User: What surface does this nanobody cover on its target, an ABM domain-containing protein from a Planctomycetota bacterium?

Target: MKTILAALFLALSSVSCATTPTASVERILVEFSVQPGQRAEFIEELHKILVDTRAFEGCLAATVWTHELDSDTVWIYEEWEARENQVAYVTWRGETGNTAHLGPYLTGPPRFLWLNEHQ

Starting nanobody: EVQLVESGGGLVQPGGSLRLSCAASGSISSNNILAWYRQAPGKGRELVAGILSKKITFYADSVKGRFTISRDNAKNTLYLQMNSLRPEDTAVYYCAFLELDYQGFLPTRYWGQGTLVTVSS

Predicted structure:
Amino acid sequence: MKTILAALFLALSSVSCATTPTASVERILVEFSVQPGQRAEFIEELHKILVDTRAFEGCLAATVWTHELDSDTVWIYEEWEARENQVAYVTWRGETGNTAHLGPYLTGPPRFLWLNEHQ
Amino acid sequence: EVQLVESGGGLVQPGGSLRLSCAASGSISSNNILAWYRQAPGKGRELVAGILSKKITFYADSVKGRFTISRDNAKNTLYLQMNSLRPEDTAVYYCAFLELDYQGFLPTRYWGQGTLVTVSS
Repeated sequence: MKTILAALFLALSSVSCATTPTASVERILVEFSVQPGQRAEFIEELHKILVDTRAFEGCLAATVWTHELDSDTVWIYEEWEARENQVAYVTWRGETGNTAHLGPYLTGPPRFLWLNEHQ
Repeated sequence: EVQLVESGGGLVQPGGSLRLSCAASGSISSNNILAWYRQAPGKGRELVAGILSKKITFYADSVKGRFTISRDNAKNTLYLQMNSLRPEDTAVYYCAFLELDYQGFLPTRYWGQGTLVTVSS
């Protein structure tokens, strides 16, 4: 008779964390090739930029990544509600020029690497 | 193959409002960005606002909260509602159609003829 109460409390606890979007999440890596010795400064500037990135319509996440064995590459991992939101975001940055000060840190144009999940 | 014709420019007092229209002819996909740019005398052409898929909008910082971009797909028409106009908004305003490459670099821009907006007392 007393085992029924324990099962009920466990079921209620597991429900509190189950929030997922109903739409698929679009995932992209934005890859930057950085001038030797400037990666740390570039990352500092990225964090300032990413405040507005995370506030842009449809941005769900934006995080900065490096690889242990590569000293000159930086990735931004981004999640978006739709690819169109990211397209609008990049167009806004390019057309306003409000990230133009990042250009001198780079050795070439960034690469936009859309990620597809495989089961 | 796409033609863009702006209208609605004119002379207006500071603090006033204007609504610009851009009639588009030809094939425009909902996946293309439509935008307004402006060029003041002696200055380069700058973004004012853009719209993708009639819902995703973006603005230059100088016009946020004062200007509203919208699009009517049935009429194939782009609008710019300009409120609280200032003398520094004086410029030729251009409708533009933006074509992005697959790498997401700067778009190729296709322009209308422009419409003059003068904000002066």

Model: Mainly a helical stretch from target Glu84 to Glu95. Binder Leu52, Ile56 and Phe58 in CDR2 lie along it, Ile33 meets target Thr91, and binder Tyr37, Leu47 and Arg109 surround target Glu95. Numbering is sequential along each chain, not an antibody scheme. All structures and outcomes here are computed predictions, untested by experiment.

User: Are asparagine in place of binder Tyr102 and serine in place of Leu106 expected to increase affinity?

Model: Yes, an increase is expected, making this the baseline for the next step. Neither CDR3 position steadily touches the target before or after. Binder Phe105 gains target Phe112 while Leu100 loosens from target Val87, suggesting an indirect effect on the loop.

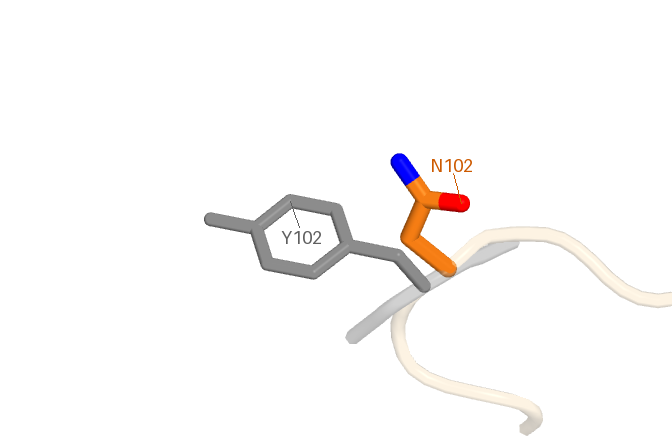
Asparagine in place of Tyr102, with old side chains gray, new ones orange and target residues blue, though none is near enough here. The close-ups each come from a single predicted structure, whose polar contacts are dashed; the text counts only contacts that most of the models share.

User: Is predicted binding preserved, improved or reduced with isoleucine in place of Leu52 and glycine in place of Arg109?

Model: Greatly reduced, with no reliable pose predicted. Leu52 rests against target Glu84 and Val87, and Arg109 forms a salt bridge with target Glu95. Glycine cannot pair charges, though either mutation could be responsible.

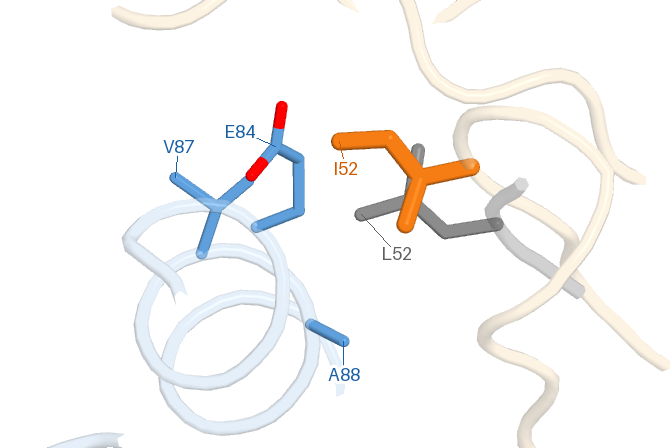
Isoleucine in place of Leu52, beside target Glu84, Val87 and Ala88.

User: Does asparagine in place of Lys54 weaken or strengthen modelled binding?

Model: It weakens it sharply, leaving the modelled placement uncertain. This CDR2 lysine has no consistent target partner, so contacts don't explain the loss.

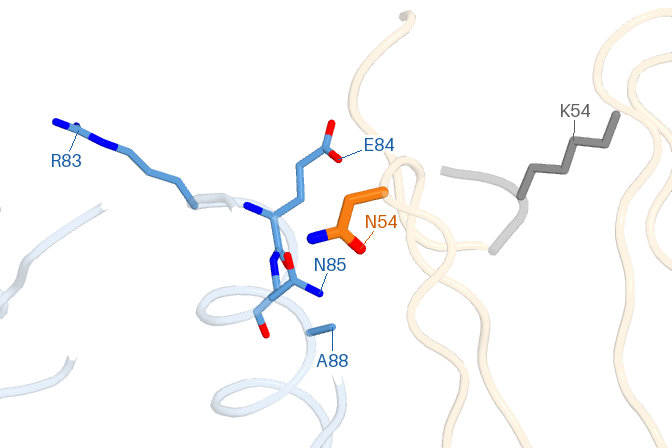
Asparagine in place of Lys54, overlaid on the baseline pose near target Glu84 and Asn85.

User: With tyrosine in place of Ile33 and lysine in place of Arg109, does the binder retain less predicted affinity?

Model: Yes, far less is predicted, and no dependable pose emerges. A ring in CDR1 may crowd target Thr91, where isoleucine fits, or lysine may pair less well with target Glu95.

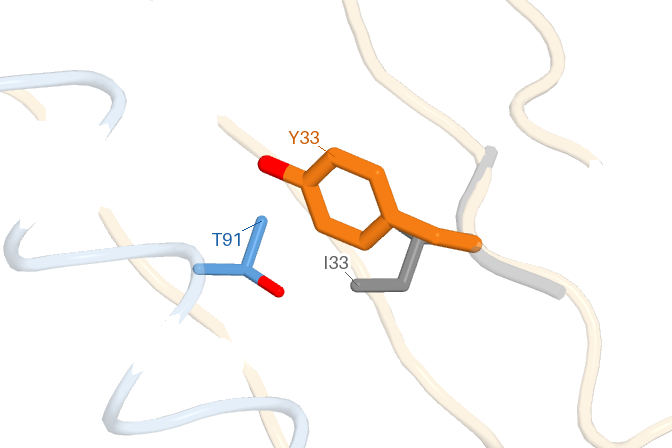
Tyrosine in place of Ile33, overlaid on the baseline pose near target Thr91.

User: Is valine in place of Leu52 expected to increase affinity?

Model: No; essentially no change is expected, and the baseline keeps leucine. Valine still touches target Glu84 and trades target Val87 for Ala88, apparently an even exchange of nonpolar contact.

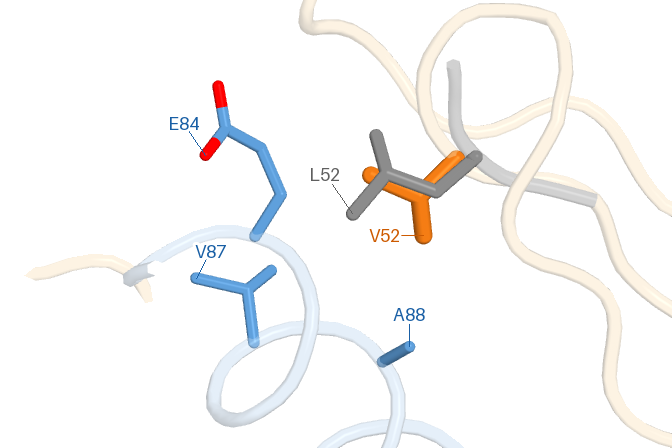
Valine in place of Leu52, beside target Glu84, Val87 and Ala88.

User: Is computed binding preserved, improved or reduced with arginine in place of Ile56 and tyrosine in place of Phe105?

Model: Reduced, and the computed pose shifts. Binder position 56 leaves target Glu84, Asn85 and Ala88 for target Phe56 and a hydrogen bond to the Ala55 backbone. Tyr105 adds hydrogen bonds to target Gln86 and Trp114, but binder Phe58 loses target Ala88 and Thr91. Lost helix packing may outweigh the new bonds.

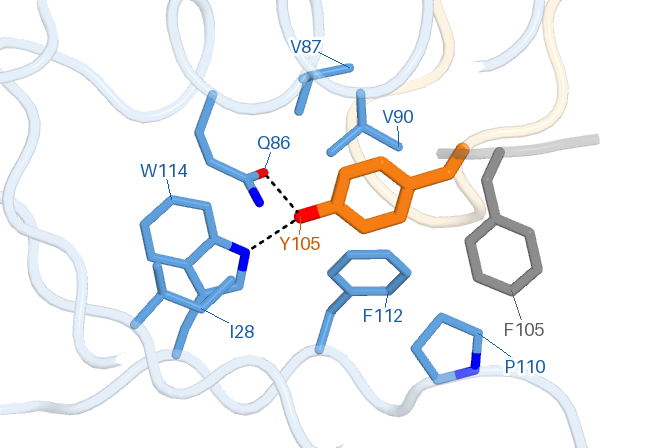
Tyrosine in place of Phe105, among target Gln86, Val90, Phe112 and Trp114.

User: Do tryptophan in place of Ile33 and lysine in place of Leu98 weaken or strengthen predicted binding?

Model: They weaken it severely, with no convincing complex predicted. Ile33 sits against target Thr91, which Leu98 in CDR3 only grazes. Extra bulk or a partly buried charge could be at fault.

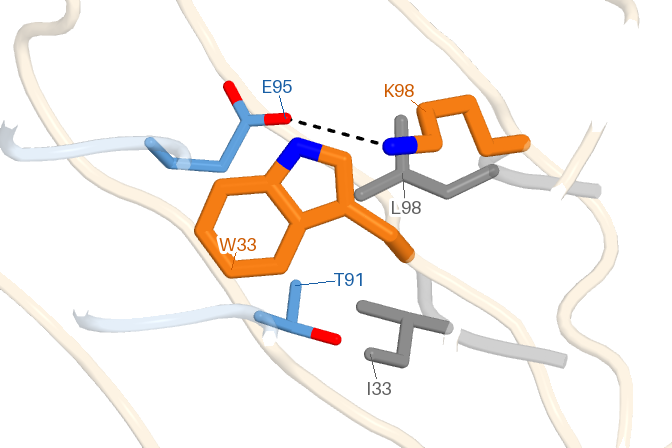
Tryptophan in place of Ile33 and lysine in place of Leu98, near target Thr91 and Glu95.

User: Does the variant with valine in place of Lys55 retain less predicted affinity than the baseline?

Model: Yes, much less is predicted, and its position is unresolved. This CDR2 lysine only brushes target Glu57, though its charge may suit the acidic surroundings.

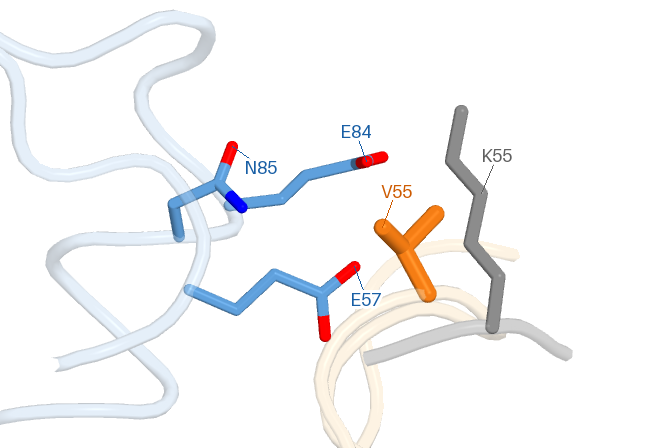
Valine in place of Lys55, overlaid on the baseline pose near target Glu57, Glu84 and Asn85.

User: Is leucine in place of Ile56 expected to increase affinity?

Model: No; a large decrease is expected, without a trustworthy pose. Isoleucine nestles against target Glu84, Asn85 and Ala88. Leucine is the same size, so where the side chain branches may matter.

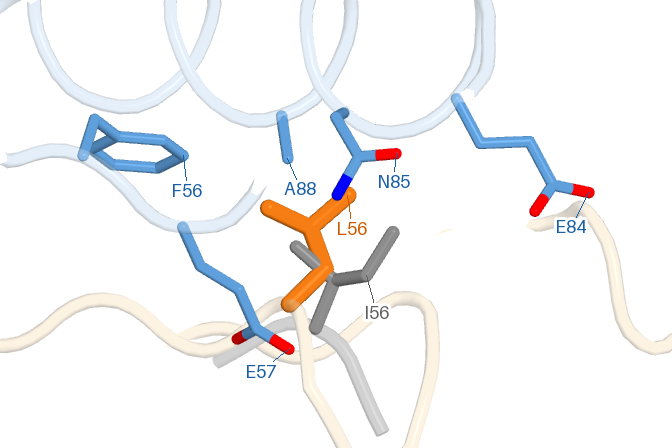
Leucine in place of Ile56, overlaid on the baseline pose near target Glu84, Asn85 and Ala88.

User: Is modelled binding preserved, improved or reduced with tryptophan in place of Phe58?

Model: Heavily reduced, and the modelled docking becomes unreliable. Phenylalanine fits among target Phe56, Ala88, Thr91 and Trp92, a largely nonpolar site that may be too tight for a double ring.

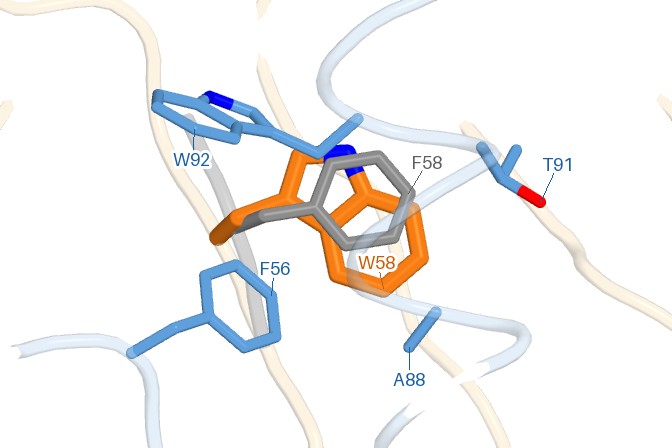
Tryptophan in place of Phe58, among target Phe56, Ala88, Thr91 and Trp92.

User: Do arginine in place of Ser53 and glutamine in place of Lys55 weaken or strengthen predicted binding?

Model: They are predicted to weaken it. In CDR2, Arg53 turns a glancing contact with target Glu84 into a salt bridge, while position 55 still skims target Glu57. These contacts don't account for the decline.

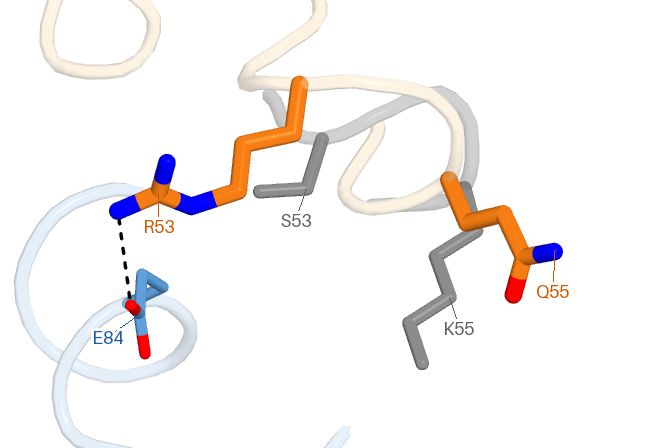
Arginine in place of Ser53 and glutamine in place of Lys55, with target Glu84.

User: With glutamate in place of Leu52, phenylalanine in place of Leu100 and glycine in place of Pro107, is less affinity predicted?

Model: Yes, far less, with no settled pose predicted. Glu52 could repel target Glu84. In CDR3, Leu100 lightly touches target Val87 and Thr91, and Pro107 target Glu95; added bulk or flexibility there may also contribute.

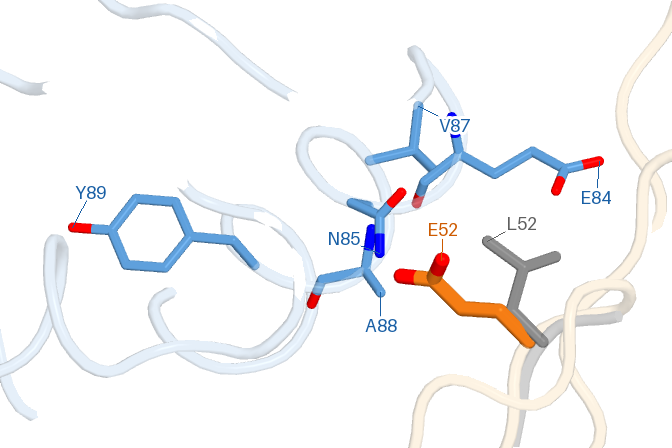
Glutamate in place of Leu52, overlaid on the baseline pose near target Glu84 and Val87.

User: Are asparagine in place of Lys54, tyrosine in place of Asn102 and asparagine in place of Phe105 expected to increase affinity?

Model: Yes, an increase is expected, and all three enter the baseline. Previously unengaged, position 54 hydrogen-bonds to target Asn85. The restored Tyr102 now lies against target Arg83, Glu84 and Val87, with a hydrogen bond to Glu84 and a backbone one with target Trp114. Position 105 releases target Val90 and Phe112, so CDR3 seems to switch anchors. Asn54 alone fares badly, suggesting its effect depends on the accompanying mutations.

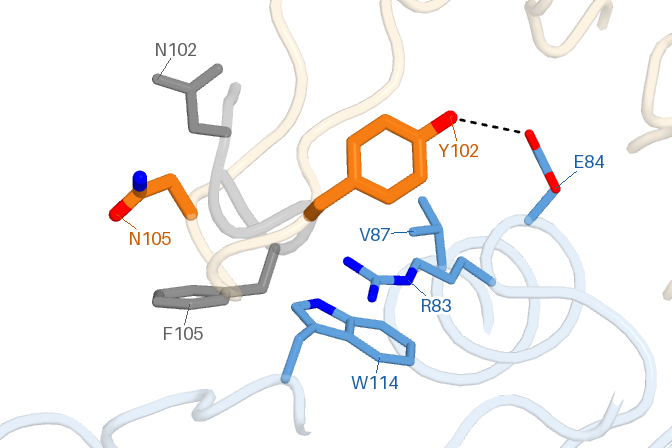
Tyrosine in place of Asn102 and asparagine in place of Phe105, with the old binder overlaid on the new pose near target Arg83, Glu84, Val87 and Trp114.

User: Is predicted binding preserved, improved or reduced with valine in place of Ile33?

Model: A steep reduction is predicted. Valine loses target Thr91, probably because it is too short, and binder Leu100 loses its recently gained contact with target Glu84.

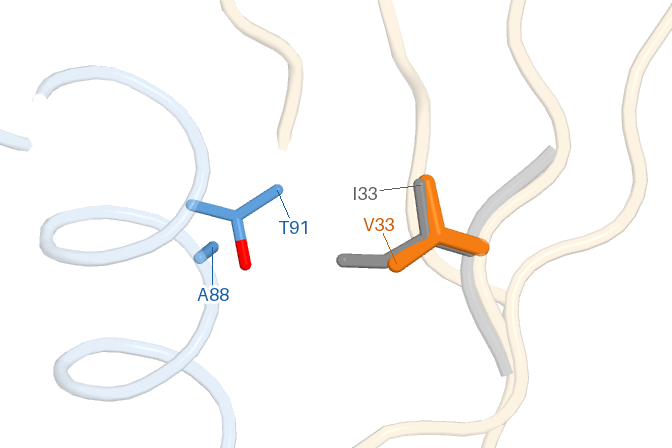
Valine in place of Ile33, near target Ala88 and Thr91.

User: Do glutamine in place of Asp101 and histidine in place of Tyr102 weaken or strengthen computed binding?

Model: They weaken it greatly, leaving the computed arrangement doubtful. Asp101 scarcely reaches target Val87. Histidine may cover target Arg83 and Val87 less well than tyrosine, but neither mutation is tried alone.

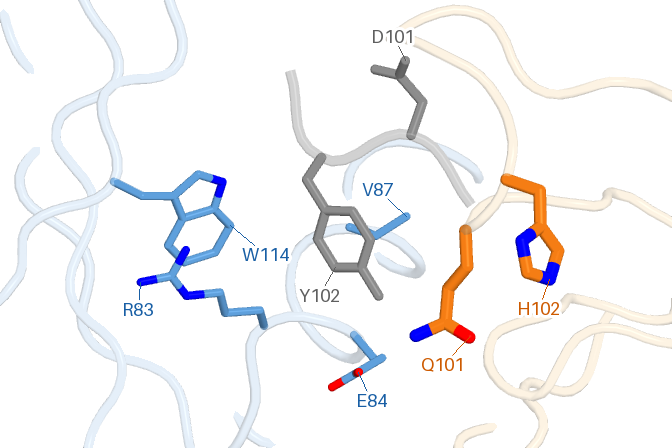
Glutamine in place of Asp101 and histidine in place of Tyr102, overlaid on the baseline pose near target Arg83 and Val87.

User: With glycine in place of Asn54 and phenylalanine in place of Tyr102, does the binder retain less predicted affinity?

Model: Yes, much less, and no credible pose is predicted. The mutations remove the amide and hydroxyl available for bonding to target Asn85 and Glu84, and glycine may loosen CDR2. Which matters most is unclear.

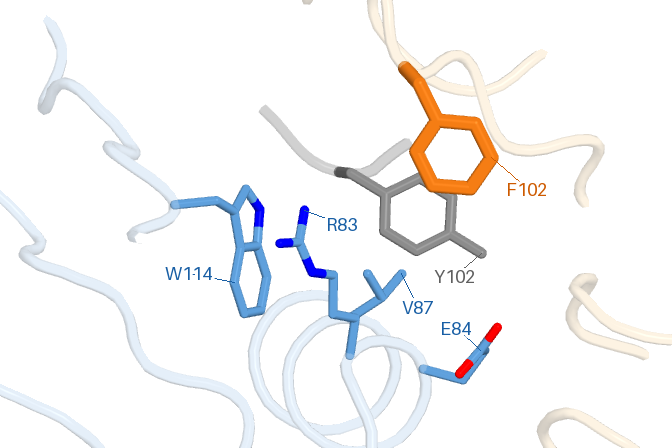
Phenylalanine in place of Tyr102, overlaid on the baseline pose near target Arg83, Glu84 and Trp114.

User: Is valine in place of Ile56 expected to increase affinity?

Model: Yes, an increase is expected, and valine is kept. It holds target Glu57 and exchanges target Asn85 for Phe56. Binder Ile33 gains target Ala88, although Tyr102 lets go of target Glu84. A smaller side chain with isoleucine's branching may seat the binder better.

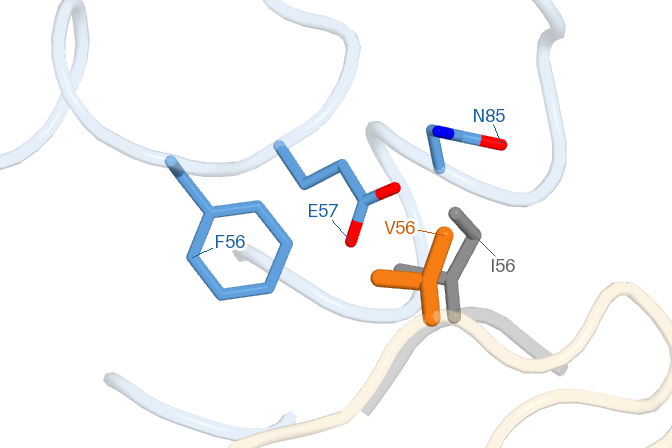
Valine in place of Ile56, beside target Phe56, Glu57 and Asn85.

User: Which design comes out best?

Model: This one: EVQLVESGGGLVQPGGSLRLSCAASGSISSNNILAWYRQAPGKGRELVAGILSNKVTFYADSVKGRFTISRDNAKNTLYLQMNSLRPEDTAVYYCAFLELDYQGNSPTRYWGQGTLVTVSS

It carries Asn54, Val56, Asn105 and Ser106, with Tyr102 restored. Its interface is confidently modelled, and its predicted binding is far better than at the start.

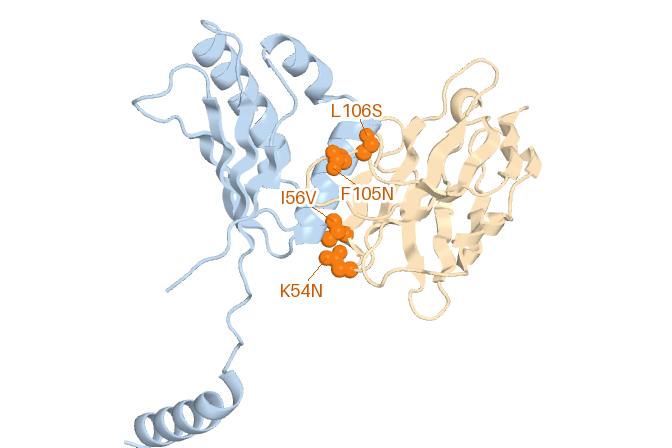
The final complex, with the target pale blue, the binder pale orange and side chains differing from the start as orange spheres.

User: What does this target want from a binder?

Model: The predictions favor closely fitted nonpolar side chains: isoleucine at 33 against target Ala88 and Thr91, phenylalanine at 58 against target Phe56 and Trp92, valine at 56, and leucine or valine at 52. They also favor Tyr102 over target Arg83 and Val87, in combination with binder Asn105 and with Asn54 bonding to target Asn85. The target's acids keep polar partners: binder Asn31 for Glu84, and binder Tyr37 and Arg109 for Glu95.

They disfavor shortening binder Ile33, enlarging Phe58, leucine at 56 and valine at 55. Aromatics at 33 and replacements of Arg109 or the engaged Tyr102 also look risky, though these appear only alongside other mutations. Above all, they argue against giving up helix packing for extra polar bonds.